The binder covers a patch of an acylphosphatase from Alphaproteobacteria made up of one face of a helix, the loop that follows it and a neighbouring strand. It is a nanobody, numbered here sequentially along its chain, as is the target. Every structure is modelled, and each verdict on binding is a prediction drawn from the computed interface rather than a measurement.

Target sequence: MISDITTFSIEVKGRVQGVGYRAWVEKTAKNFDLVGWVMNCEDKSVRIKISGKKKNIKMFLIECYKGPIFSNVQDVKANETSFKKFKGFEIRF

Starting nanobody: QVQLQESGGGLVQAGGSLRLSCAVSGITEPVGLVYWYRQAPGKQRELVAIILGEFLNKYADSAKGRFTISRDNTKNTVYLQMDNLKPEDTAVYYCNAYLEKTYYWGQGTQVTVSS

Structure prediction before any mutation:
Amino acid sequence: MISDITTFSIEVKGRVQGVGYRAWVEKTAKNFDLVGWVMNCEDKSVRIKISGKKKNIKMFLIECYKGPIFSNVQDVKANETSFKKFKGFEIRF
Amino acid sequence: QVQLQESGGGLVQAGGSLRLSCAVSGITEPVGLVYWYRQAPGKQRELVAIILGEFLNKYADSAKGRFTISRDNTKNTVYLQMDNLKPEDTAVYYCNAYLEKTYYWGQGTQVTVSS
């Protein structure tokens, strides 16, 4: 039950900057009881670090591939890392 | 135009195995998000398995430990390996791909497991 708390590092590629993606990620993470951060990267990708129940992270990843209505997600890459604690979810600049 | 074609269904005795294929055509890049569903007569369609990219697979409880979803991006094909089949696995199996805000469905392939 509680033993499946973990952390994922995620990279999202496509038309994902300037389309409300980071705000959508924050809302979606909150809906799945996940904490961490999201930021735009210089290579036009979006990077996310997320912690919570692995079951919820998997559902979150599927949603990241769908994205908000004006985005066009081409690829999502994700890998599990060692657990990292976060106080909430933040958008980093 | 995106099209999905399932194959690999058929009649098999309980305890047997089948591998279903979902070939995706009309795309320039491998489709990232693919689902397998099944629908038994008189029942609602139910999720069986999900594959996202090369890093995530998820299974319904009824499929865990017996079914394996995988992909071959050189053929733009997603597979469902079904082992230790049971009569309750009898259903039409559908693949479903998500691409550019649209869901695409195949026509389905019949799996029949006799006792």
């Amino acid at each position: 039950m509680i033993s499946d708390i973990t952390t994922f590092s995620i990279e999202v590629k496509g038309r994902v900057q300037g389309v409300g993606y980071r705000a959508w990620v924050e809302k979606t993470a909150k809906n799945f009881d996940l904490v961490g951060w999201v930021m735009n990267c210089e290579d036009k990708s979006v990077r996310i670090k997320i912690s919570g129940k692995k079951k919820n992270i998997k559902m979150f990843l599927i949603e990241c591939y769908k994205g908000p209505i004006f985005s066009n997600v081409q690829d999502v890459k994700a890998n599990e890392t060692s657990f990292k604690k976060f106080k909430g979810f933040e958008i980093r600049f | 135009q995106v099209q999905l074609q399932e194959s690999g269904g058929g009649l098999v005795q309980a305890g047997g195995s089948l591998r279903l294929s979902c070939a995706v055509s009309g795309i320039t890049e491998p489709v990232g998000l693919v689902y397998w569903y099944r629908q038994a007569p008189g029942k609602q369609r139910e999720l069986v398995a999900i594959i996202l990219g090369e890093f995530l697979n998820k299974y319904a409880d009824s499929a865990k430990g017996r079914f394996t979803i995988s992909r071959d991006n050189t053929k733009n094909t997603v597979y469902l390996q079904m082992d230790n089949l049971k009569p309750e696995d009898t259903a039409v199996y559908y693949c479903n791909a998500y691409l550019e805000k649209t869901y695409y469905w195949g026509q389905g392939t019949q799996v029949t497991v006799s006792s």

On the target, the helix presents Leu61, Ile62 and Tyr65 between Lys58 and Lys66. The loop includes Gly67, Pro68, Ile69 and Ser71, and the strand runs from Gln74 to Ala78. Each candidate is built on the current lead and compared with it, beginning with the starting nanobody.

## Candidate 1: L56Q

With L56Q in CDR2, predicted binding is much weaker. Leu56 lies against the target's Lys58 and Leu61, whereas the glutamine variant has no reliable docked position. A polar amide is probably a poor partner for a leucine and the hydrocarbon stem of a lysine.

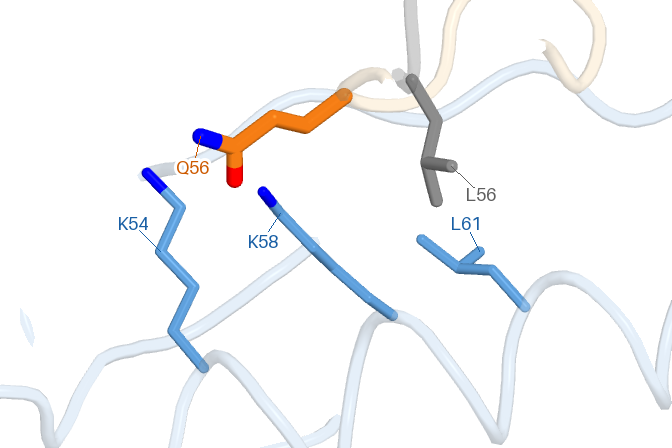
L56Q laid onto the earlier design's pose near target Lys54, Lys58 and Leu61, with the old side chain gray, the new one orange and target residues blue, as in all close-ups. These views use one predicted model apiece and draw its polar contacts as dashes; the text goes by what most predictions agree on, which may be fewer bonds.

## Candidate 2: K101G

K101G, in CDR3, also weakens predicted binding sharply. Lys101 hydrogen bonds to the target backbone at Lys66, Gly67 and Pro68 and rests on Ile69. Glycine has no side chain to do either job and may loosen CDR3, which could explain why no convincing complex emerges.

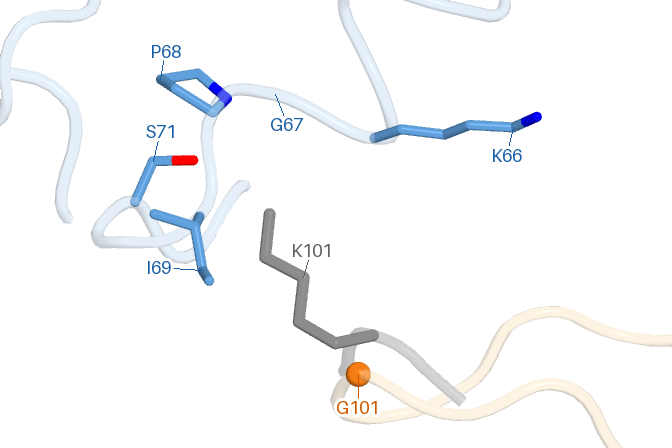
K101G overlaid on the earlier pose, with target Lys66, Gly67, Pro68, Ile69 and Ser71.

## Candidate 3: F55L and Y98H

Pairing F55L in CDR2 with Y98H in CDR3 gives far weaker predicted binding. In the lead, Phe55 covers the target's Leu61, Val76 and Ala78, and Tyr98 leans on its Tyr65 and Lys66. Both replacements are smaller and histidine is more polar, but with the pose uncertain, neither can be singled out.

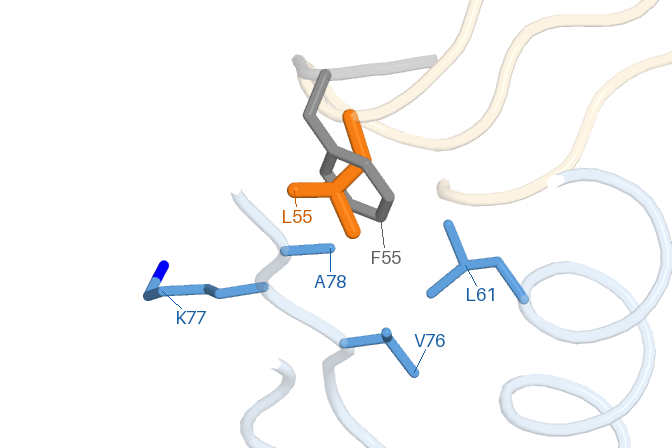
F55L overlaid on the earlier pose, with target Leu61, Val76, Lys77 and Ala78.

## Candidate 4: G32A and I50M

Predicted binding is again much weaker with G32A in CDR1 and I50M in CDR2. The backbone of Gly32 hydrogen bonds to target Tyr65, and Ile50 touches target Ile62. The variant cannot be placed with confidence. Alanine may restrict the loop, or flexible methionine may fit less snugly than branched isoleucine.

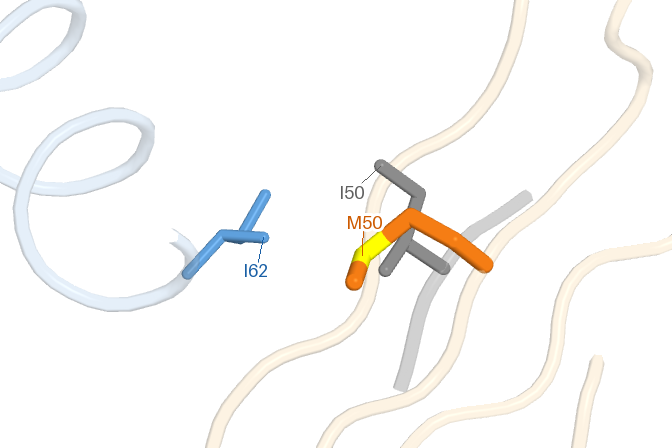
I50M beside target Ile62.

## Candidate 5: Y103L

The CDR3 swap Y103L makes predicted binding weaker. Tyr103 hydrogen bonds to target Lys66, while leucine has no polar group to offer and keeps no lasting contact. Losing that bond is the likely cost, and the starting design remains the current lead.

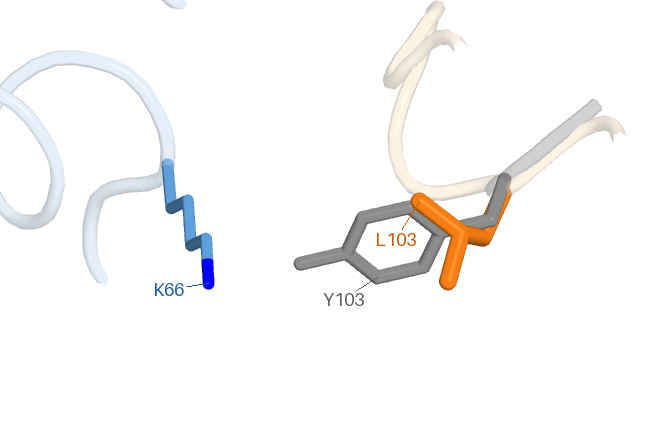
Y103L beside target Lys66.

## Candidate 6: L52N

L52N in CDR2 leaves predicted binding far weaker. Leu52 sits on the target's Leu61, Ile62 and Tyr65, the hydrophobic middle of the helix face. Asparagine is similar in size but presumably gives up water there without finding a polar partner, and the model settles on no clear pose.

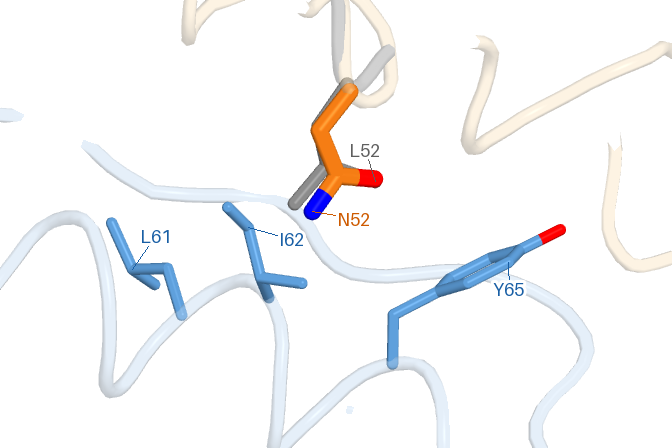
L52N overlaid on the earlier pose, with target Leu61, Ile62 and Tyr65.

## Candidate 7: L33F and Y103V

Together, L33F in CDR1 and Y103V in CDR3 weaken predicted binding greatly, and the docking becomes uncertain. Leu33 nestles against target Ile62 and Tyr65, where a phenyl ring may be too bulky. Valine, like leucine before it, cannot reproduce the bond from Tyr103 to target Lys66, so both swaps could contribute.

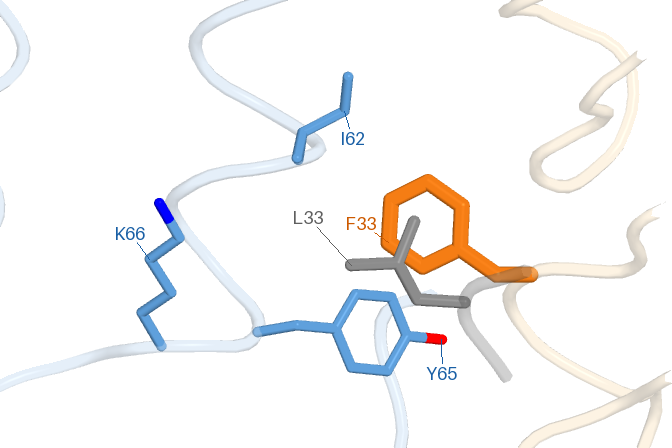
L33F among target Ile62, Tyr65 and Lys66.

## Candidate 8: G32I and L56Y

For G32I in CDR1 with L56Y in CDR2, predicted binding is much weaker. Isoleucine could strain the backbone that bonds to target Tyr65, and tyrosine could crowd the space Leu56 fills against target Lys58 and Leu61. No trustworthy pose is available to distinguish these possibilities.

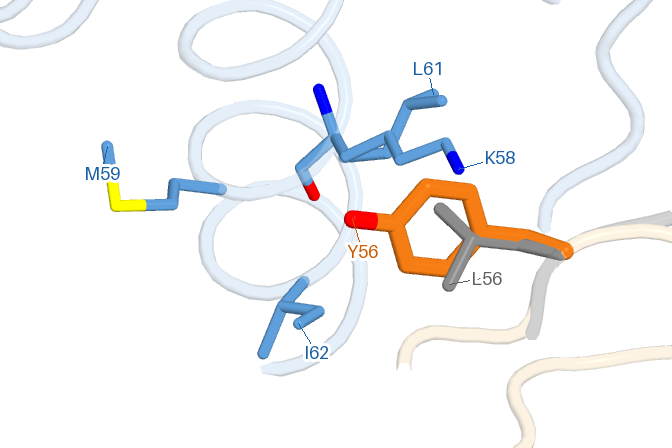
L56Y overlaid on the earlier pose, with target Lys58, Met59, Leu61 and Ile62.

## Candidate 9: G32K and Y103H

Combining G32K in CDR1 with Y103H in CDR3 makes predicted binding stronger. Where Gly32 offered only a backbone bond to target Tyr65, Lys32 lies along that ring, hydrogen bonds to the backbone of Gln74 and forms a salt bridge with Asp75. His103 only grazes target Lys66, but the binder's Tyr35 now hydrogen bonds to it. The binder's Lys58 also meets target Met59, while Leu52 leaves target Leu61.

Reaching the strand is a plausible source of the gain, although the swaps are not tested separately. Position 32 evidently need not be glycine. This becomes the current lead, with both swaps carried forward.

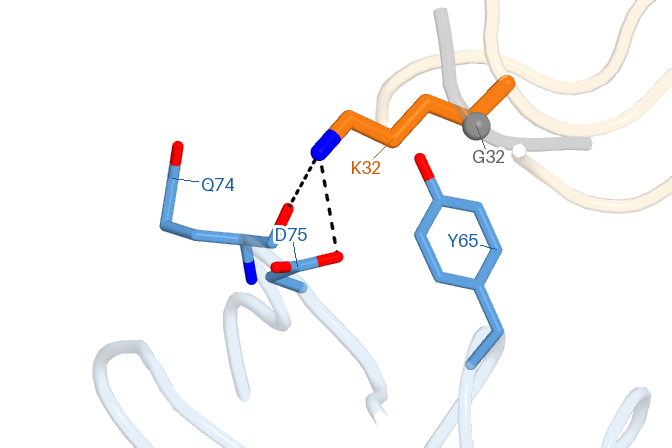
G32K with target Tyr65, Gln74 and Asp75.

## Candidate 10: L52F

L52F in CDR2 leaves predicted binding about the same. The ring keeps leucine's contacts with target Ile62 and Tyr65 and regains Leu61, and new hydrogen bonds link Lys32 to target Val76 and Phe55 to target Lys58, each involving backbone. However, Ile50, Phe55 and Leu56 lose their packing on target Ile62, Val76 and Leu61, respectively. Gains and losses seem to cancel, and Leu52 stays.

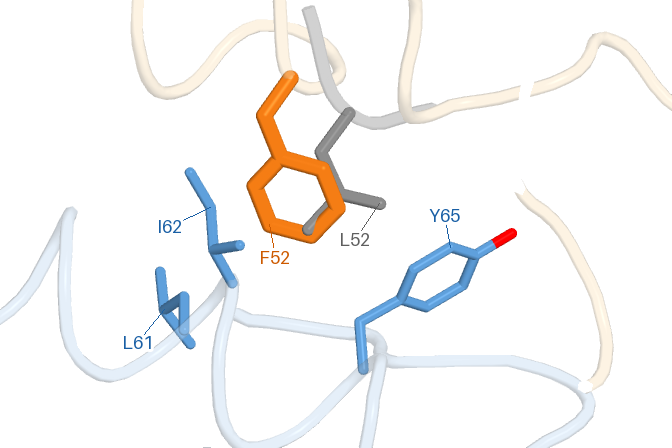
L52F against target Leu61, Ile62 and Tyr65.

## Candidate 11: L33R, F55I and N57D

With L33R in CDR1 and both F55I and N57D in CDR2, predicted binding is far weaker. The lead has Leu33 on target Ile62 and Tyr65, Phe55 on Val76 and Ala78, and Asn57 in a backbone hydrogen bond with target Lys58. The variant finds no dependable pose. Charged arginine on the hydrophobic patch is a natural suspect, but the other swaps may share responsibility.

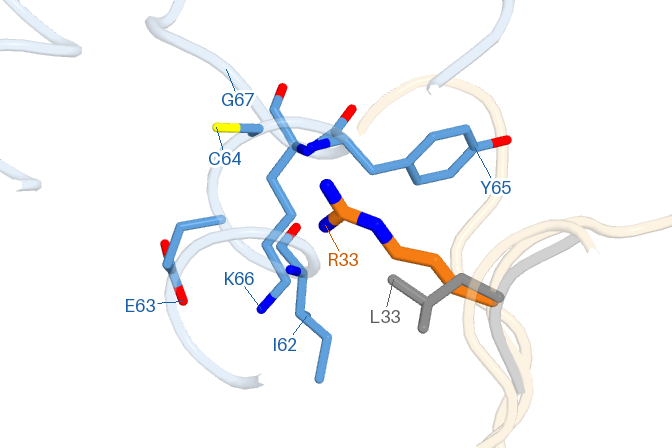
L33R overlaid on the earlier pose, with target Ile62, Glu63, Cys64, Tyr65, Lys66 and Gly67.

## Candidate 12: Y98K and K101N

Y98K and K101N, both in CDR3, give much weaker predicted binding, with no well-defined complex. Lysine replaces the ring lying on target Tyr65 and Lys66, perhaps repelling the latter. Asparagine is probably too short for the bonds Lys101 now makes to target Ser71 and the backbone of Lys66 and Pro68. Either loss might suffice.

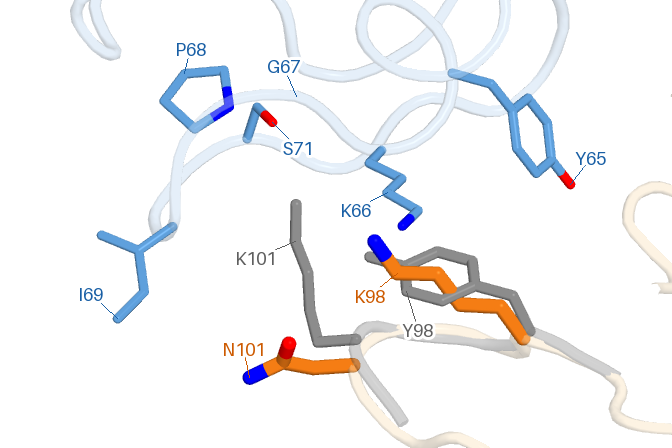
K101N and Y98K overlaid on the earlier pose, with target Tyr65, Lys66, Gly67, Pro68, Ile69 and Ser71.

## Candidate 13: H103D

Predicted binding is weaker with H103D in CDR3. His103 merely brushes target Lys66, and aspartate, despite its complementary charge, makes no persistent contact. It may be too short to reach, though so small a change in contacts does not really explain the result.

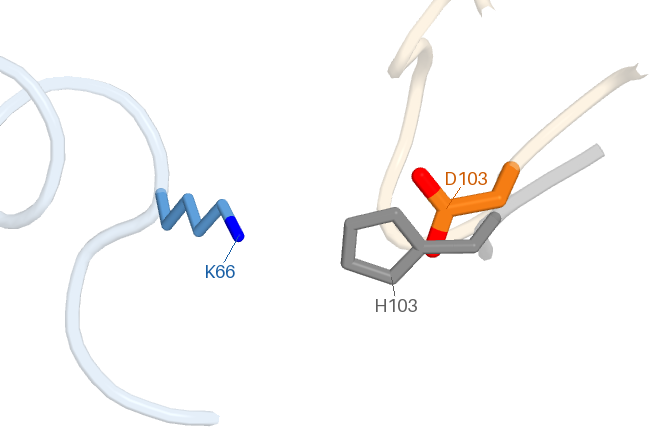
H103D beside target Lys66.

## Candidate 14: F55M

F55M in CDR2 has little effect on predicted binding. Methionine keeps phenylalanine's contacts with target Val76 and Ala78 and adds Lys77. A flexible hydrophobic chain apparently serves as well as a ring on this strand, but the lead is unchanged.

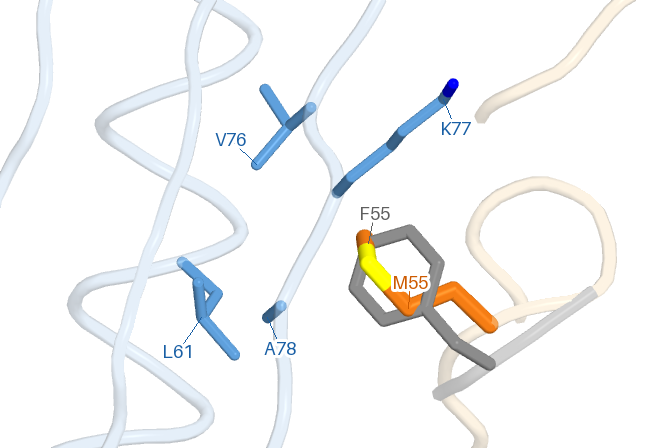
F55M with target Leu61, Val76, Lys77 and Ala78.

## Candidate 15: N57K

After N57K in CDR2, predicted binding is essentially unchanged. Both asparagine and lysine make a backbone hydrogen bond with target Lys58, so the side chain probably matters little to this contact. Asn57 is retained.

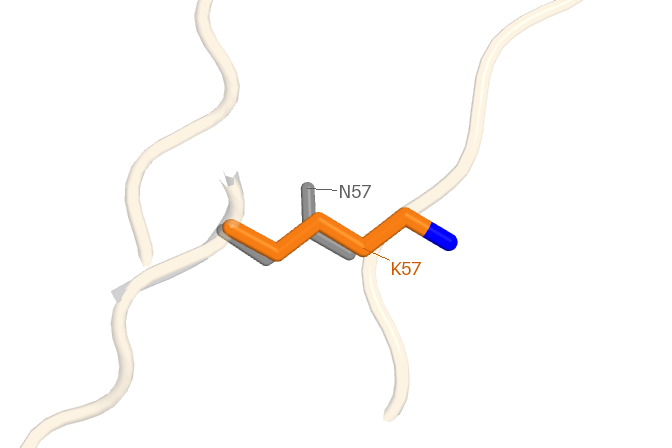
N57K, with no target residue close enough to be drawn.

## Candidate 16: K58D

K58D, in the binder's CDR2, yields stronger predicted binding. The old lysine touches target Met59, while the new aspartate lies against the target's own Lys58. Replacing a positive charge with a negative one beside this lysine-rich helix probably turns repulsion into attraction. Asp58 is carried forward in the new current lead.

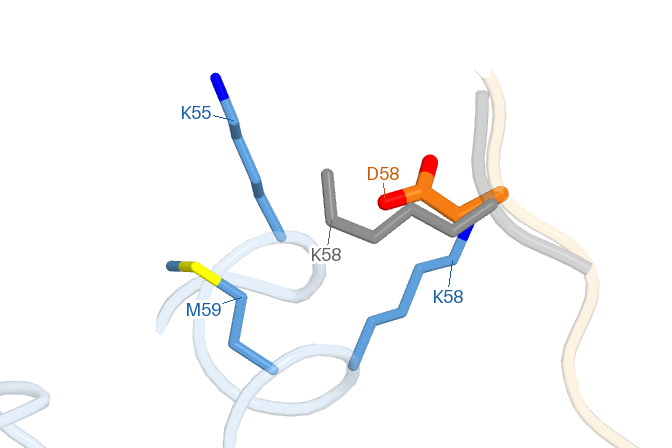
The binder's K58D with target Lys55, Lys58 and Met59.

## Candidate 17: V34A, F55V and Y98F

V34A in CDR1, F55V in CDR2 and Y98F in CDR3 together make predicted binding stronger. Position 34 has no stable target contact before or after. Phe55, which in the current lead spans target Leu61, Val76, Lys77 and Ala78, shrinks to a valine touching only Lys77. Phe98 keeps tyrosine's packing on target Tyr65 and Lys66, suggesting the hydroxyl is dispensable.

Elsewhere, Lys32 regains its bond to the backbone of target Gln74, Leu33 reaches Lys66, and His103 hydrogen bonds to that lysine. Leu56 loses target Leu61, and Lys101 loses its bond to Gly67. The binder may be seated slightly differently, but no single swap can be credited. All three pass into the current lead.

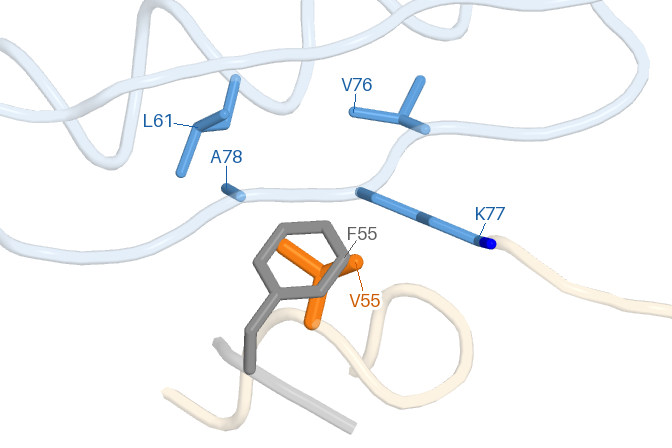
F55V with target Leu61, Val76, Lys77 and Ala78.

## Candidate 18: E54D, E100Q and T102R

With E54D in CDR2 and E100Q and T102R in CDR3, predicted binding stays about level. None of these positions holds a steady contact with the target in either design, which probably explains why the altered charges count for little. The swaps are not kept.

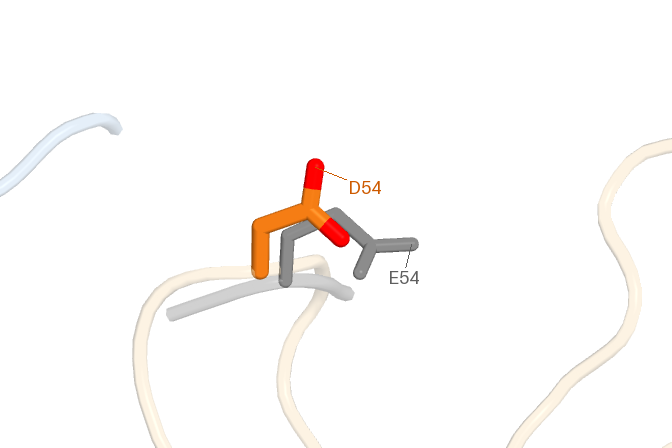
E54D, with no target residue close enough to be drawn.

## What the target asks of a binder

The best design overall is candidate 17, carrying G32K, V34A, F55V, K58D, Y98F and Y103H. Its modelled interface is confident, and its predicted binding is much stronger than that of the start.

Final nanobody: QVQLQESGGGLVQAGGSLRLSCAVSGITEPVKLAYWYRQAPGKQRELVAIILGEVLNDYADSAKGRFTISRDNTKNTVYLQMDNLKPEDTAVYYCNAFLEKTHYWGQGTQVTVSS

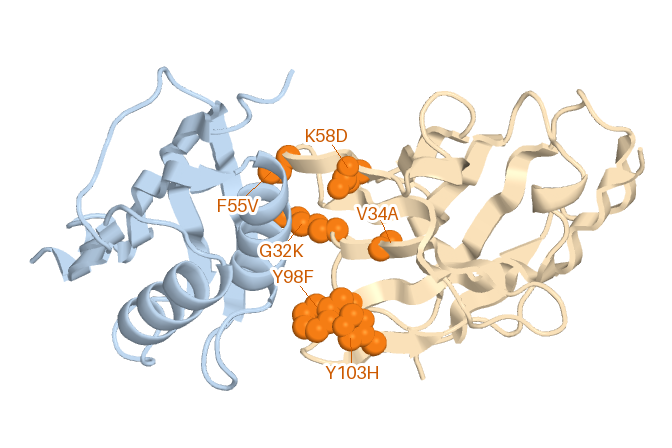
The whole final complex, with the target pale blue, the binder pale orange and side chains that differ from the start as orange spheres.

The predictions favor a hydrophobic centre over the target's Ile62 and Tyr65, supplied by the binder's Leu33, Ile50, Leu52, Leu56 and Phe98. Position 52 also accepts phenylalanine. Position 55, facing the strand, accommodates phenylalanine, methionine or, alongside other swaps, valine.

Around that centre, they favor polar side chains that reach a specific partner. The binder's Lys32 extends to target Gln74 and Asp75, and Lys101 bonds to Ser71 and the nearby backbone while resting on Ile69. Asp58 forms a salt bridge with target Lys58 in the final model. Position 103 does best with a ring that can hydrogen bond to target Lys66, either histidine or tyrosine.

The clearest things to avoid are polar amides at binder positions 52 and 56, removal of the Lys101 side chain, and leucine or aspartate at 103. Bulk or charge at 33 and histidine or lysine at 98 also look unfavorable in the predictions, though they appear only in combination with other swaps.